# A minibinder for an actinomycete hydrogenase maturation protease

A phenylalanine sits on a loop in the middle of this binding site, flanked by other loops and close to the start of a helix. It belongs to the target, a hydrogenase maturation protease from Actinomycetota. The starting binder was an 85-residue helical protein with an extended N-terminal segment. All structures and outcomes here were model predictions, and experiments might show otherwise.

Target sequence: MTTRILVAGIGNIFLGDDGFGSEVVRNAELPQDDPTVQVIDYGIRGMHLAYDLLEEWDTLVLVDAVPSQGHPGTLHVFQADHDSSPEANGLDGHSMDPAAVFASLRALGGQPPYTVVVGCEAGSVQEGIGLTEPVAQAVPRAARAVEEIVAALHGATSPTAETGC

Starting binder: SPKFIKLTEEDKRIREELINLYVAIVLAFVKGTAAEKKIERAIELLKRLYEKYKGEGVEGFLDSLQSRIDAYEKDYEEVMAKLNQ

Folding the sequences together gives this model.
Amino acid sequence: MTTRILVAGIGNIFLGDDGFGSEVVRNAELPQDDPTVQVIDYGIRGMHLAYDLLEEWDTLVLVDAVPSQGHPGTLHVFQADHDSSPEANGLDGHSMDPAAVFASLRALGGQPPYTVVVGCEAGSVQEGIGLTEPVAQAVPRAARAVEEIVAALHGATSPTAETGC
Amino acid sequence: SPKFIKLTEEDKRIREELINLYVAIVLAFVKGTAAEKKIERAIELLKRLYEKYKGEGVEGFLDSLQSRIDAYEKDYEEVMAKLNQ
């Protein structure tokens, strides 16, 4: 059985570097005709993401801008820890918080799947259109990271590949 | 080099209306009430932003607007299909 993977770009495209997730999913070259891999730009539509996660997904790949630790454009790839999530506010239409999505999913009777975060340290989240230079330069690297994650997950579930190709 | 465009006051008003429409559309789906006019309005506003910024060198933003338009068009078709059952 092939791993079912949802790749979700999230963030507010009206807030500068918070548009990172949307840009990455646009640039990721993933199969368009494979129902086991879905690539969706959710933006700030947290309730839609929560509803989609009620389906049987094996892995969520979440692509998002993260608060800066002093080095805008730096990529972080990590597993989300669903067991120690802080108290989340409810979903509203003004921001996209992954913790609020997962809280909504649980309220709907679902459970978060295994989740890998591909995060980029934001430089600026001013009201405006466009990414800062360091974050824009990270987009192709993040897109390649997403592609590699998906391929690795599918390779782990497709053991019939022959060596020596 | 990357381009950054500050939102105009009109853009901020459109952004707020789009947020309010999204919340209202989700609520309509939960309550089983009519959403099609709200969806049409959201599409109209997204297309207005698309035309405003077309040719301004912000292709990622335009692609994201188109993705949201496409998602709303699918929601509209689903609503109409259920009404015709």
């Amino acid at each position: 059985m092939t791993t079912r993977i949802l790749v979700a770009g999230i963030g507010n495209i009206f807030l500068g570097d918070d548009g990172f997730g949307s840009e990455v999913v646009r640039n990721a070259e993933l199969p368009q005709d494979d129902p086991t891999v879905q690539v969706i730009d959710y933006g700030i539509r947290g309730m839609h993401l929560a509803y989609d996660l009620l389906e049987e997904w094996d892995t969520l790949v979440l692509v998002d801008a993260v608060p800066s630790q002093g080095h805008p454009g730096t990529l972080h790839v990590f597993q989300a820890d669903h067991d120690s999530s802080p108290e989340a506010n409810g979903l509203d239409g003004h921001s996209m918080d992954p913790a609020a999505v997962f809280a909504s999913l649980r309220a709907l009777g679902g459970q978060p799947p295994y989740t890998v975060v591909v995060g980029c340290e934001a430089g600026s989240v001013q009201e405006g259109i466009g990414l800062t230079e360091p974050v824009a330069q990270a987009v192709p690297r993040a897109a390649r990271a997403v592609e590699e994650i998906v391929a690795a997950l599918h390779g782990a579930t497709s053991p019939t590949a022959e060596t020596g190709c | 080099s990357p381009k950054f465009i500050k939102l105009t006051e009109e853009d901020k008003r459109i952004r707020e209306e789009l947020i309010n429409l999204y919340v209202a559309i989700v609520l309509a789906f939960v309550k089983g009430t009519a959403a099609e006019k709200k969806i049409e309005r959201a599409i109209e506003l997204l297309k207005r932003l698309y035309e405003k910024y077309k040719g301004e060198g912000v292709e990622g933003f335009l692609d994201s607007l188109q993705s949201r338009i496409d998602a709303y068009e699918k929601d509209y078709e689903e609503v109409m299909a259920k009404l015709n059952q």

In each round, a script mutated the parent, meaning the best binder so far, and the variant was compared with it.

## Helix 1 and the target's histidines

Round 1 made E16P in the binder's helix 1, where Glu16 had hydrogen-bonded to target His94. The variant's predicted affinity was far lower than the parent's, and it was dropped. The model could not place it on the target with confidence. Proline lacks the amide hydrogen that a helix needs, so it probably distorted a main binding element.

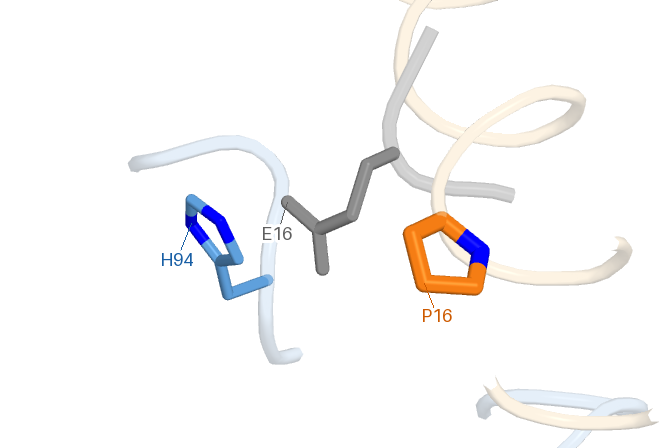
E16P near target His94, overlaid on the parent's pose, with the old side chain in gray, the new one in orange and target residues in blue. Dashes in these pictures mark polar contacts in a single prediction; the description keeps to bonds found in a majority of the models.

Round 2 altered the same helix by Y22D. Tyr22 had rested against target Arg45 and His48, hydrogen-bonding to His48 and to the backbone of Met47 and His48. The modelled grip tightened greatly, and this variant became the parent.

Asp22 kept those hydrogen bonds, added one to the backbone of target Gly46, and lay against Arg45 and Met47. Target residues 46 to 48 begin a helix, where free amide groups and a partial positive charge welcome a carboxylate, so aspartate likely acted as a cap. Removing the bulky ring may also have let the helices approach, since binder Ile25 now reached His48, and Val26 reached His48 and Tyr51.

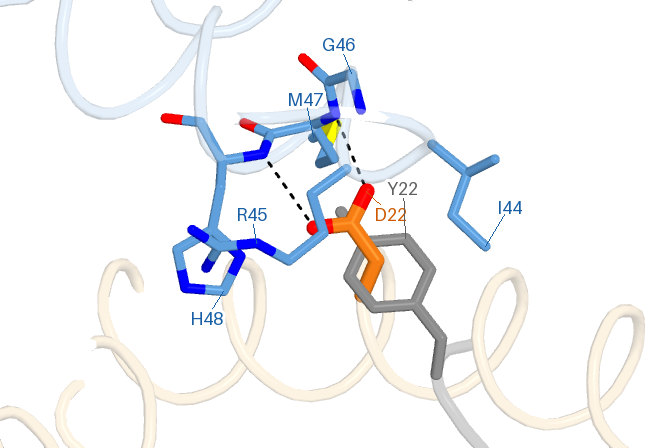
Y22D beside target Arg45, Gly46, Met47 and His48.

Round 3 tested R15Q, also in helix 1. Arg15 had leaned on target Phe14 and formed a salt bridge with Glu127. The mutant was expected to bind about as well as the parent, which was retained. Gln15 still touched Phe14, while the salt bridge and the contact between binder Leu7 and target Ile129 disappeared. The bridge apparently added little, perhaps because binder Lys12 also paired with Glu127.

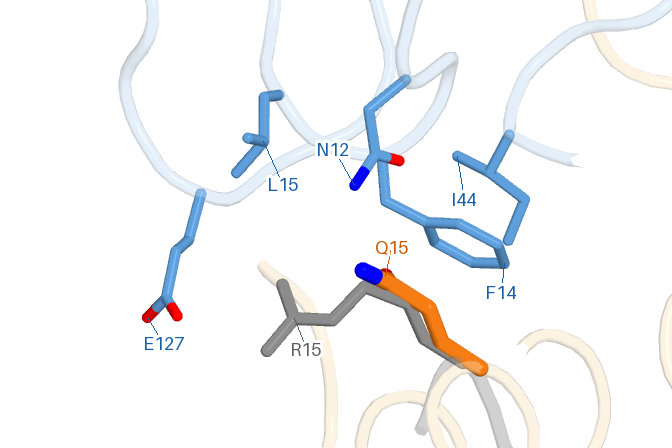
R15Q with target Phe14 and Glu127.

## The N-terminal segment and the Ile129 loop

Round 4 combined I5L+L7R in the binder's N-terminal segment. Ile5 had made a backbone-to-backbone hydrogen bond with target Ile129, and Leu7 had nestled among Phe14, Glu127, Gly128 and Ile129. The predicted interaction suffered badly, and the pair was discarded. No reliable bound arrangement emerged. Forcing a charge into the largely nonpolar seat of Leu7 was a plausible cause, although the two mutations were not separated.

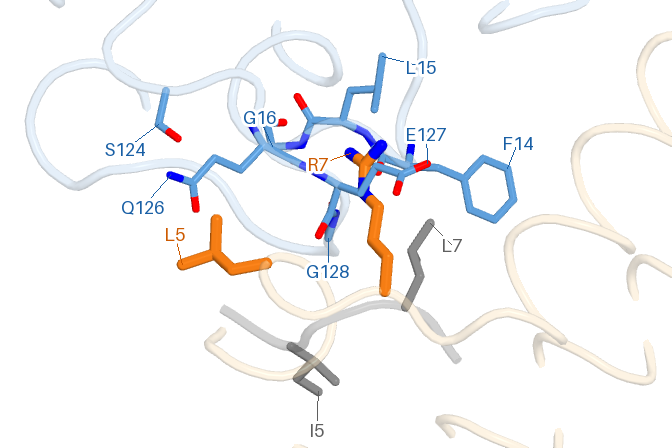
I5L+L7R overlaid on the parent's pose, near target Phe14, Gln126, Glu127 and Gly128.

Round 5 paired I5E+F61L, changing the same backbone-bonded Ile5 and, in helix 3, a phenylalanine that had covered target Ile13, Phe14 and Ile129. Computed affinity decreased, so the parent stayed. Leu61 kept all those partners, but Glu5 only grazed Gly128. The backbone bond to Ile129 passed to binder Phe4, which left Gln126 and Gly128, and binder Pro2 left Glu133. The segment seemed to have slipped out of register, though the smaller side chain at 61 could also have contributed.

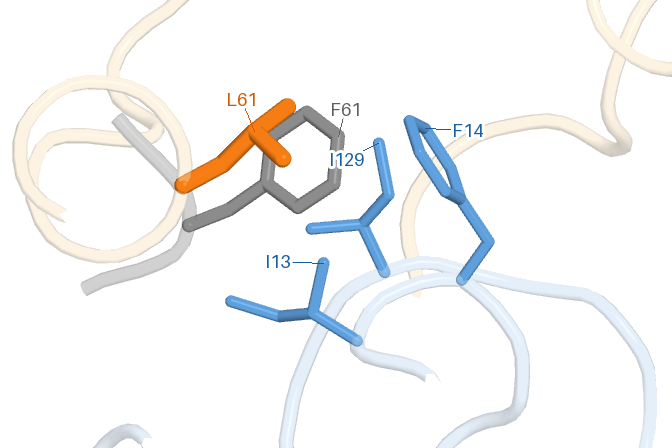
F61L, one of the round's mutations, against target Ile13, Phe14 and Ile129.

Round 6 introduced F4P+K12R. Phe4 had lain along target Gln126, Gly128 and Ile129, while Lys12 in helix 1 had formed a salt bridge with Glu127. The variant's modelled affinity was lower than the parent's, and it was set aside. Arg12 preserved the bridge, whereas Pro4 merely brushed Ile129. Binder Pro2 also lost Glu133, and Leu7 lost Gly128. These changes suggested a loosened N-terminal segment, without isolating either mutation.

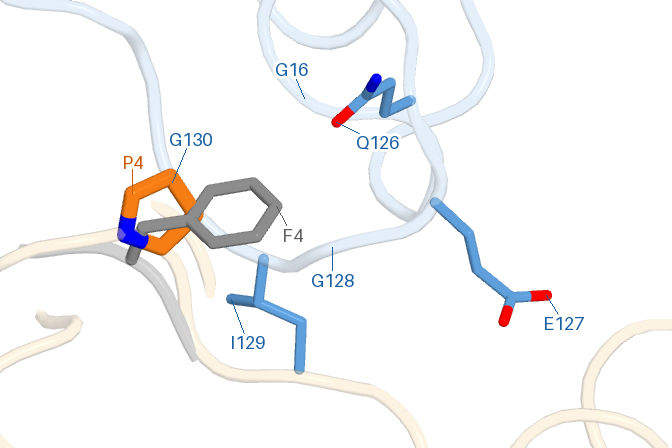
F4P beside the target loop from Gln126 to Gly130.

## The Met47 helix and the Ile129 patch

Round 7 altered helix 1 by V26N, where Val26 had fitted against target Met47, His48 and Tyr51. The predicted hold weakened sharply, and the mutation was rejected. Asn26 kept the same neighbors and gained a hydrogen bond to His48, but binder Asp22 lost its bond to that side chain. Binder Ile25 also left His48, and Ser64 left Ile13. A polar amide was probably costly to bury here, and it may have competed with Asp22 for the histidine.

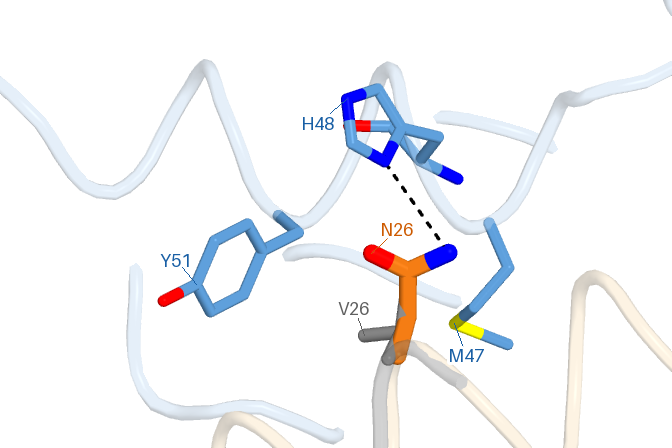
V26N facing target Met47, His48 and Tyr51.

Round 8 tried I5Y alone, at the binder residue whose backbone bonded to target Ile129. The mutant was expected to bind less avidly than the parent and was not kept. The backbone bond survived, and only the contact between binder Pro2 and target Glu133 was lost. That explained little, although a branched isoleucine may hold an extended chain in shape better than tyrosine does.

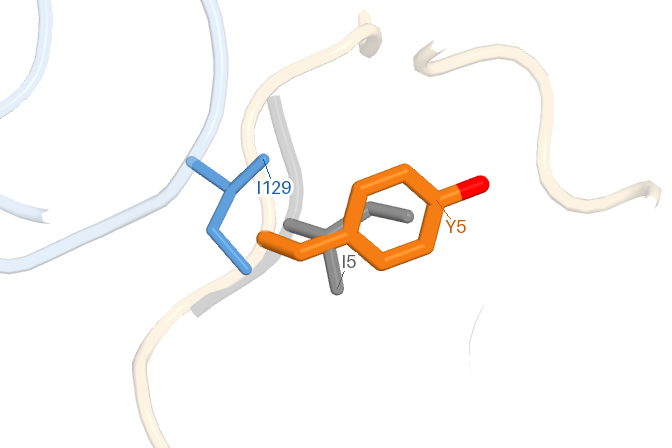
I5Y next to target Ile129.

Round 9 made D22T, replacing the aspartate that had bonded to the target backbone from Gly46 to His48 and to the His48 side chain. The modelled interaction suffered, and Asp22 was retained. Thr22 touched only Arg45 and made none of those hydrogen bonds, while binder Ile25 and Tyr72 both came away from His48. A short, neutral hydroxyl apparently could not cap the helix as the carboxylate had.

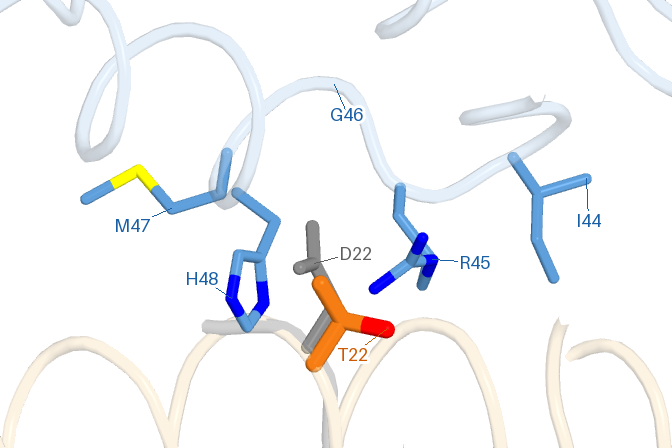
D22T at the target stretch from Ile44 to His48.

Round 10 joined F29A+F61Y. Phe29 in helix 1 had met target Tyr51, and Phe61 had covered Ile13, Phe14 and Ile129. Predicted affinity fell relative to the parent, which stood. Both new residues kept their partners, so the contacts offered no clear cause. Alanine would cover much less of Tyr51 than a ring does, but this round could not divide the effect between the mutations.

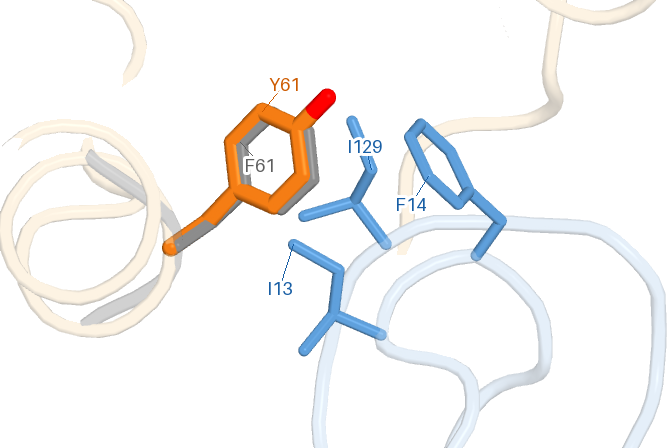
F61Y, one of the round's mutations, with target Ile13, Phe14 and Ile129.

Round 11 tested F4I, at the ring that had spanned target Gln126, Gly128 and Ile129. The variant's computed affinity was lower than the parent's, and Phe4 stayed. Ile4 reached only Gly128. Glycine leaves the loop's backbone exposed, and a broad, flat ring probably covered it better than either isoleucine or the earlier proline.

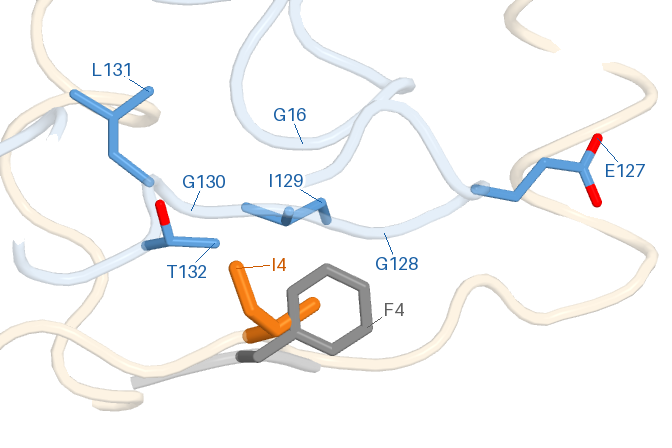
F4I along the target loop from Glu127 to Thr132.

## Around Arg45

Round 12 altered the binder by R15M+A71D. Arg15 had contacted target Phe14 and paired with Glu127, while Ala71 in helix 3 had scarcely reached Arg45. The predicted grip tightened, and both mutations entered the parent. Met15 stayed on Phe14 without the salt bridge, and Asp71 formed a new one with Arg45. Methionine suits an aromatic neighbor and aspartate complements arginine, so either or both could have helped.

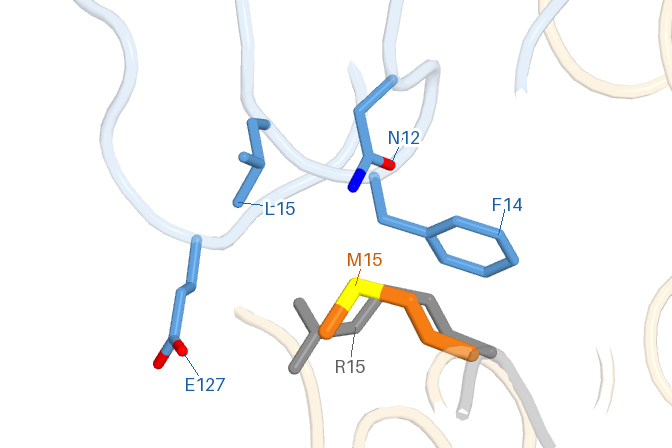
R15M, one of the round's mutations, near target Phe14 and Glu127.

Round 13 made D22E, lengthening the side chain that had capped the target helix at Gly46, Met47 and His48. The mutant was expected to bind less avidly than the parent and was dropped. Glu22 still bonded to the backbone of Met47 and His48, but lost the bonds to Gly46 and the His48 side chain. Binder Ile25 again left His48. Charge alone seemed insufficient, with the extra methylene probably putting the carboxylate out of position.

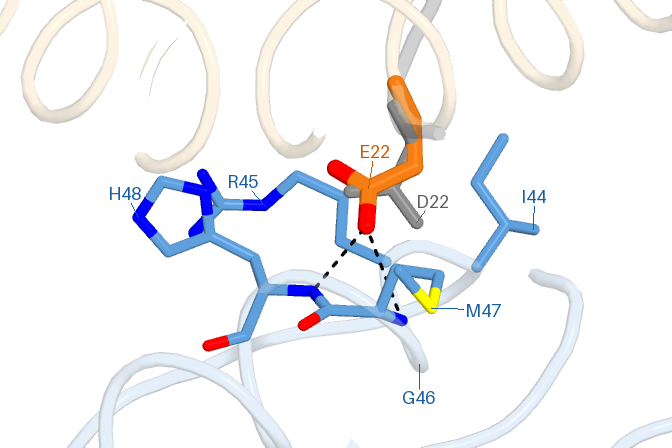
D22E with target Arg45, Gly46, Met47 and His48.

Round 14 introduced R68Y in helix 3, where Arg68 had pressed against target Arg45, bringing like charges together. The modelled interaction benefited, and the variant became the parent.

Tyr68 lay against target Ile13, Asp41, Tyr42, Gly43 and Arg45, and hydrogen-bonded to Ser22 and Asp41. Nearby, binder Ser64 gave up its contact with Ile13 and gained a hydrogen bond to Arg26. The gain likely came from both relieving repulsion and filling a partly polar hollow with a hydroxyl-tipped ring.

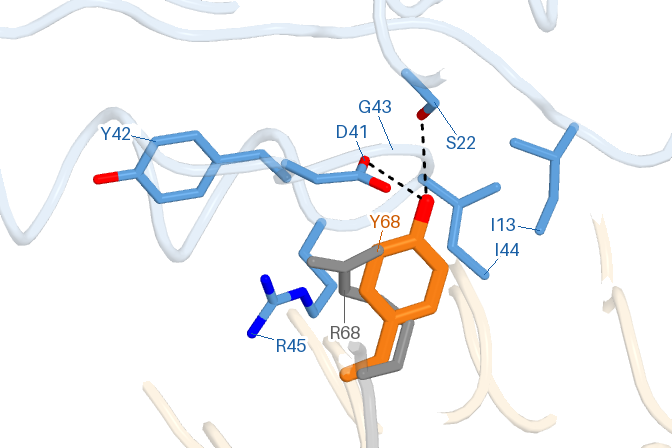
R68Y among target Ile13, Ser22, Asp41, Tyr42, Gly43 and Arg45.

## Phe14 and the surrounding surface

Round 15 combined V26I+F61Y. Val26 had touched target Met47, His48 and Tyr51, and Phe61 had touched Ile13, Phe14 and Ile129. Predicted affinity roughly matched that of the parent, which was kept. Ile26 held the same partners, while Tyr61 lost Phe14. Binder Leu7 also left Ile129, and Tyr68 left Arg45. Position 26 appeared to accept a slightly larger side chain that remained nonpolar.

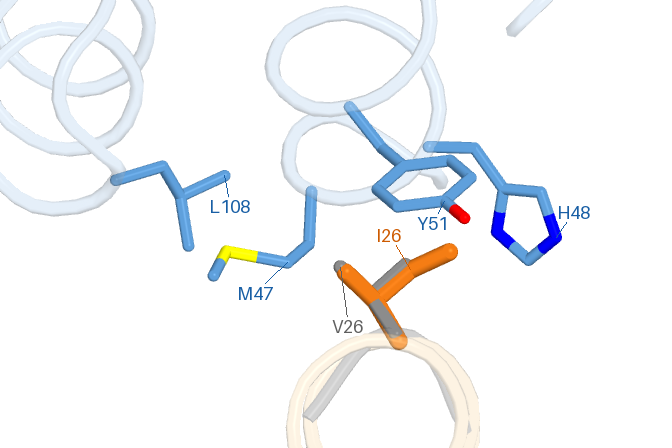
V26I, one of the round's mutations, against target Met47, His48 and Tyr51.

Round 16 tried E16L, at the glutamate that had hydrogen-bonded to target His94. The variant's modelled affinity was about the same as the parent's, and it was not adopted. Leu16 made no lasting contact with the target. The hydrogen bond therefore seemed dispensable, which supported helix distortion as the reason for the proline result in round 1.

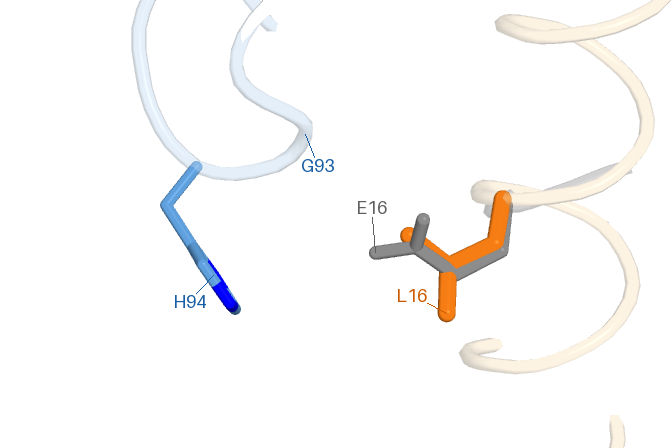
E16L near target Gly93 and His94.

Round 17 altered the binder by F61Y alone, at the ring over target Ile13, Phe14 and Ile129. The predicted hold was essentially unchanged, and Phe61 remained. Tyr61 kept Ile13 and Ile129 but no longer touched Phe14. Its neutral effect pointed to F29A as the likelier source of the loss in round 10, although the parent had changed since then.

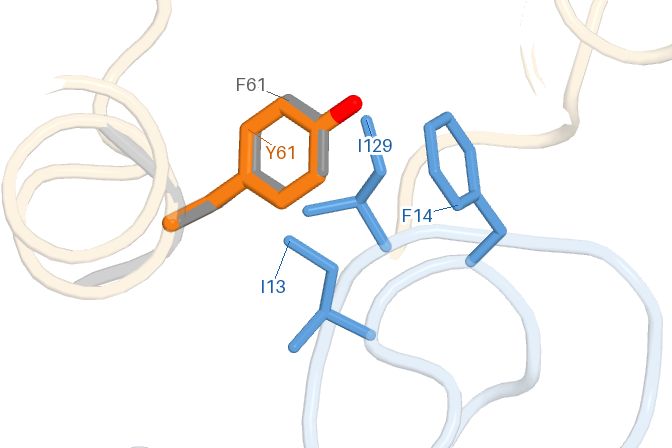
F61Y beside target Ile13, Phe14 and Ile129.

Round 18 tested L18N in helix 1, where Leu18 had rested on target Ile44. The mutant was expected to bind less avidly than the parent and was rejected. Asn18 still touched Ile44, so the contacts alone did not account for the drop. Asparagine is a poor partner for a hydrocarbon side chain and a weaker helix former than leucine, and either could have mattered.

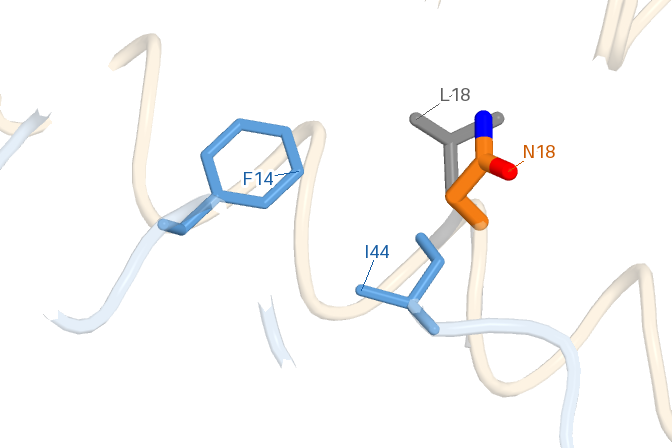
L18N with target Phe14 and Ile44.

## The interface as a whole

The best design carried R15M+Y22D+R68Y+A71D. It was predicted to bind far better than the starting binder, with a confidently modelled interface.

Final binder: SPKFIKLTEEDKRIMEELINLDVAIVLAFVKGTAAEKKIERAIELLKRLYEKYKGEGVEGFLDSLQSYIDDYEKDYEEVMAKLNQ

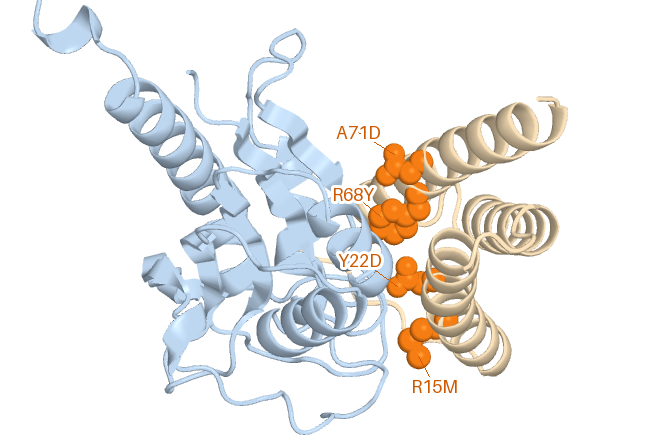
The final complex, with the target in pale blue, the binder in pale orange and the side chains that differ from the start as orange spheres.

The predictions favored a close polar fit around target Arg45 and the helix that follows it. Binder position 22 did best with aspartate, apparently as a helix cap, ahead of tyrosine, threonine and glutamate. Position 68 favored tyrosine, reaching target Ser22 and Asp41, over an arginine that crowded Arg45. Aspartate at 71 paired with Arg45, though its benefit was seen only together with methionine at 15.

Around that center, the predictions favored nonpolar cover from the binder: leucine at 18 on target Ile44, valine or isoleucine at 26 on Met47, His48 and Tyr51, and probably a ring at 29 on Tyr51. Either phenylalanine or tyrosine served at 61, over target Ile13 and Ile129. The N-terminal segment fared best with Phe4, Ile5 and Leu7 left in place along the target's Ile129 loop.

The polar contacts of binder Arg15 and Glu16 appeared expendable. The changes to avoid, by these predictions, were proline within helix 1, asparagine at the nonpolar positions 18 and 26, and substitutions that disturbed the N-terminal segment.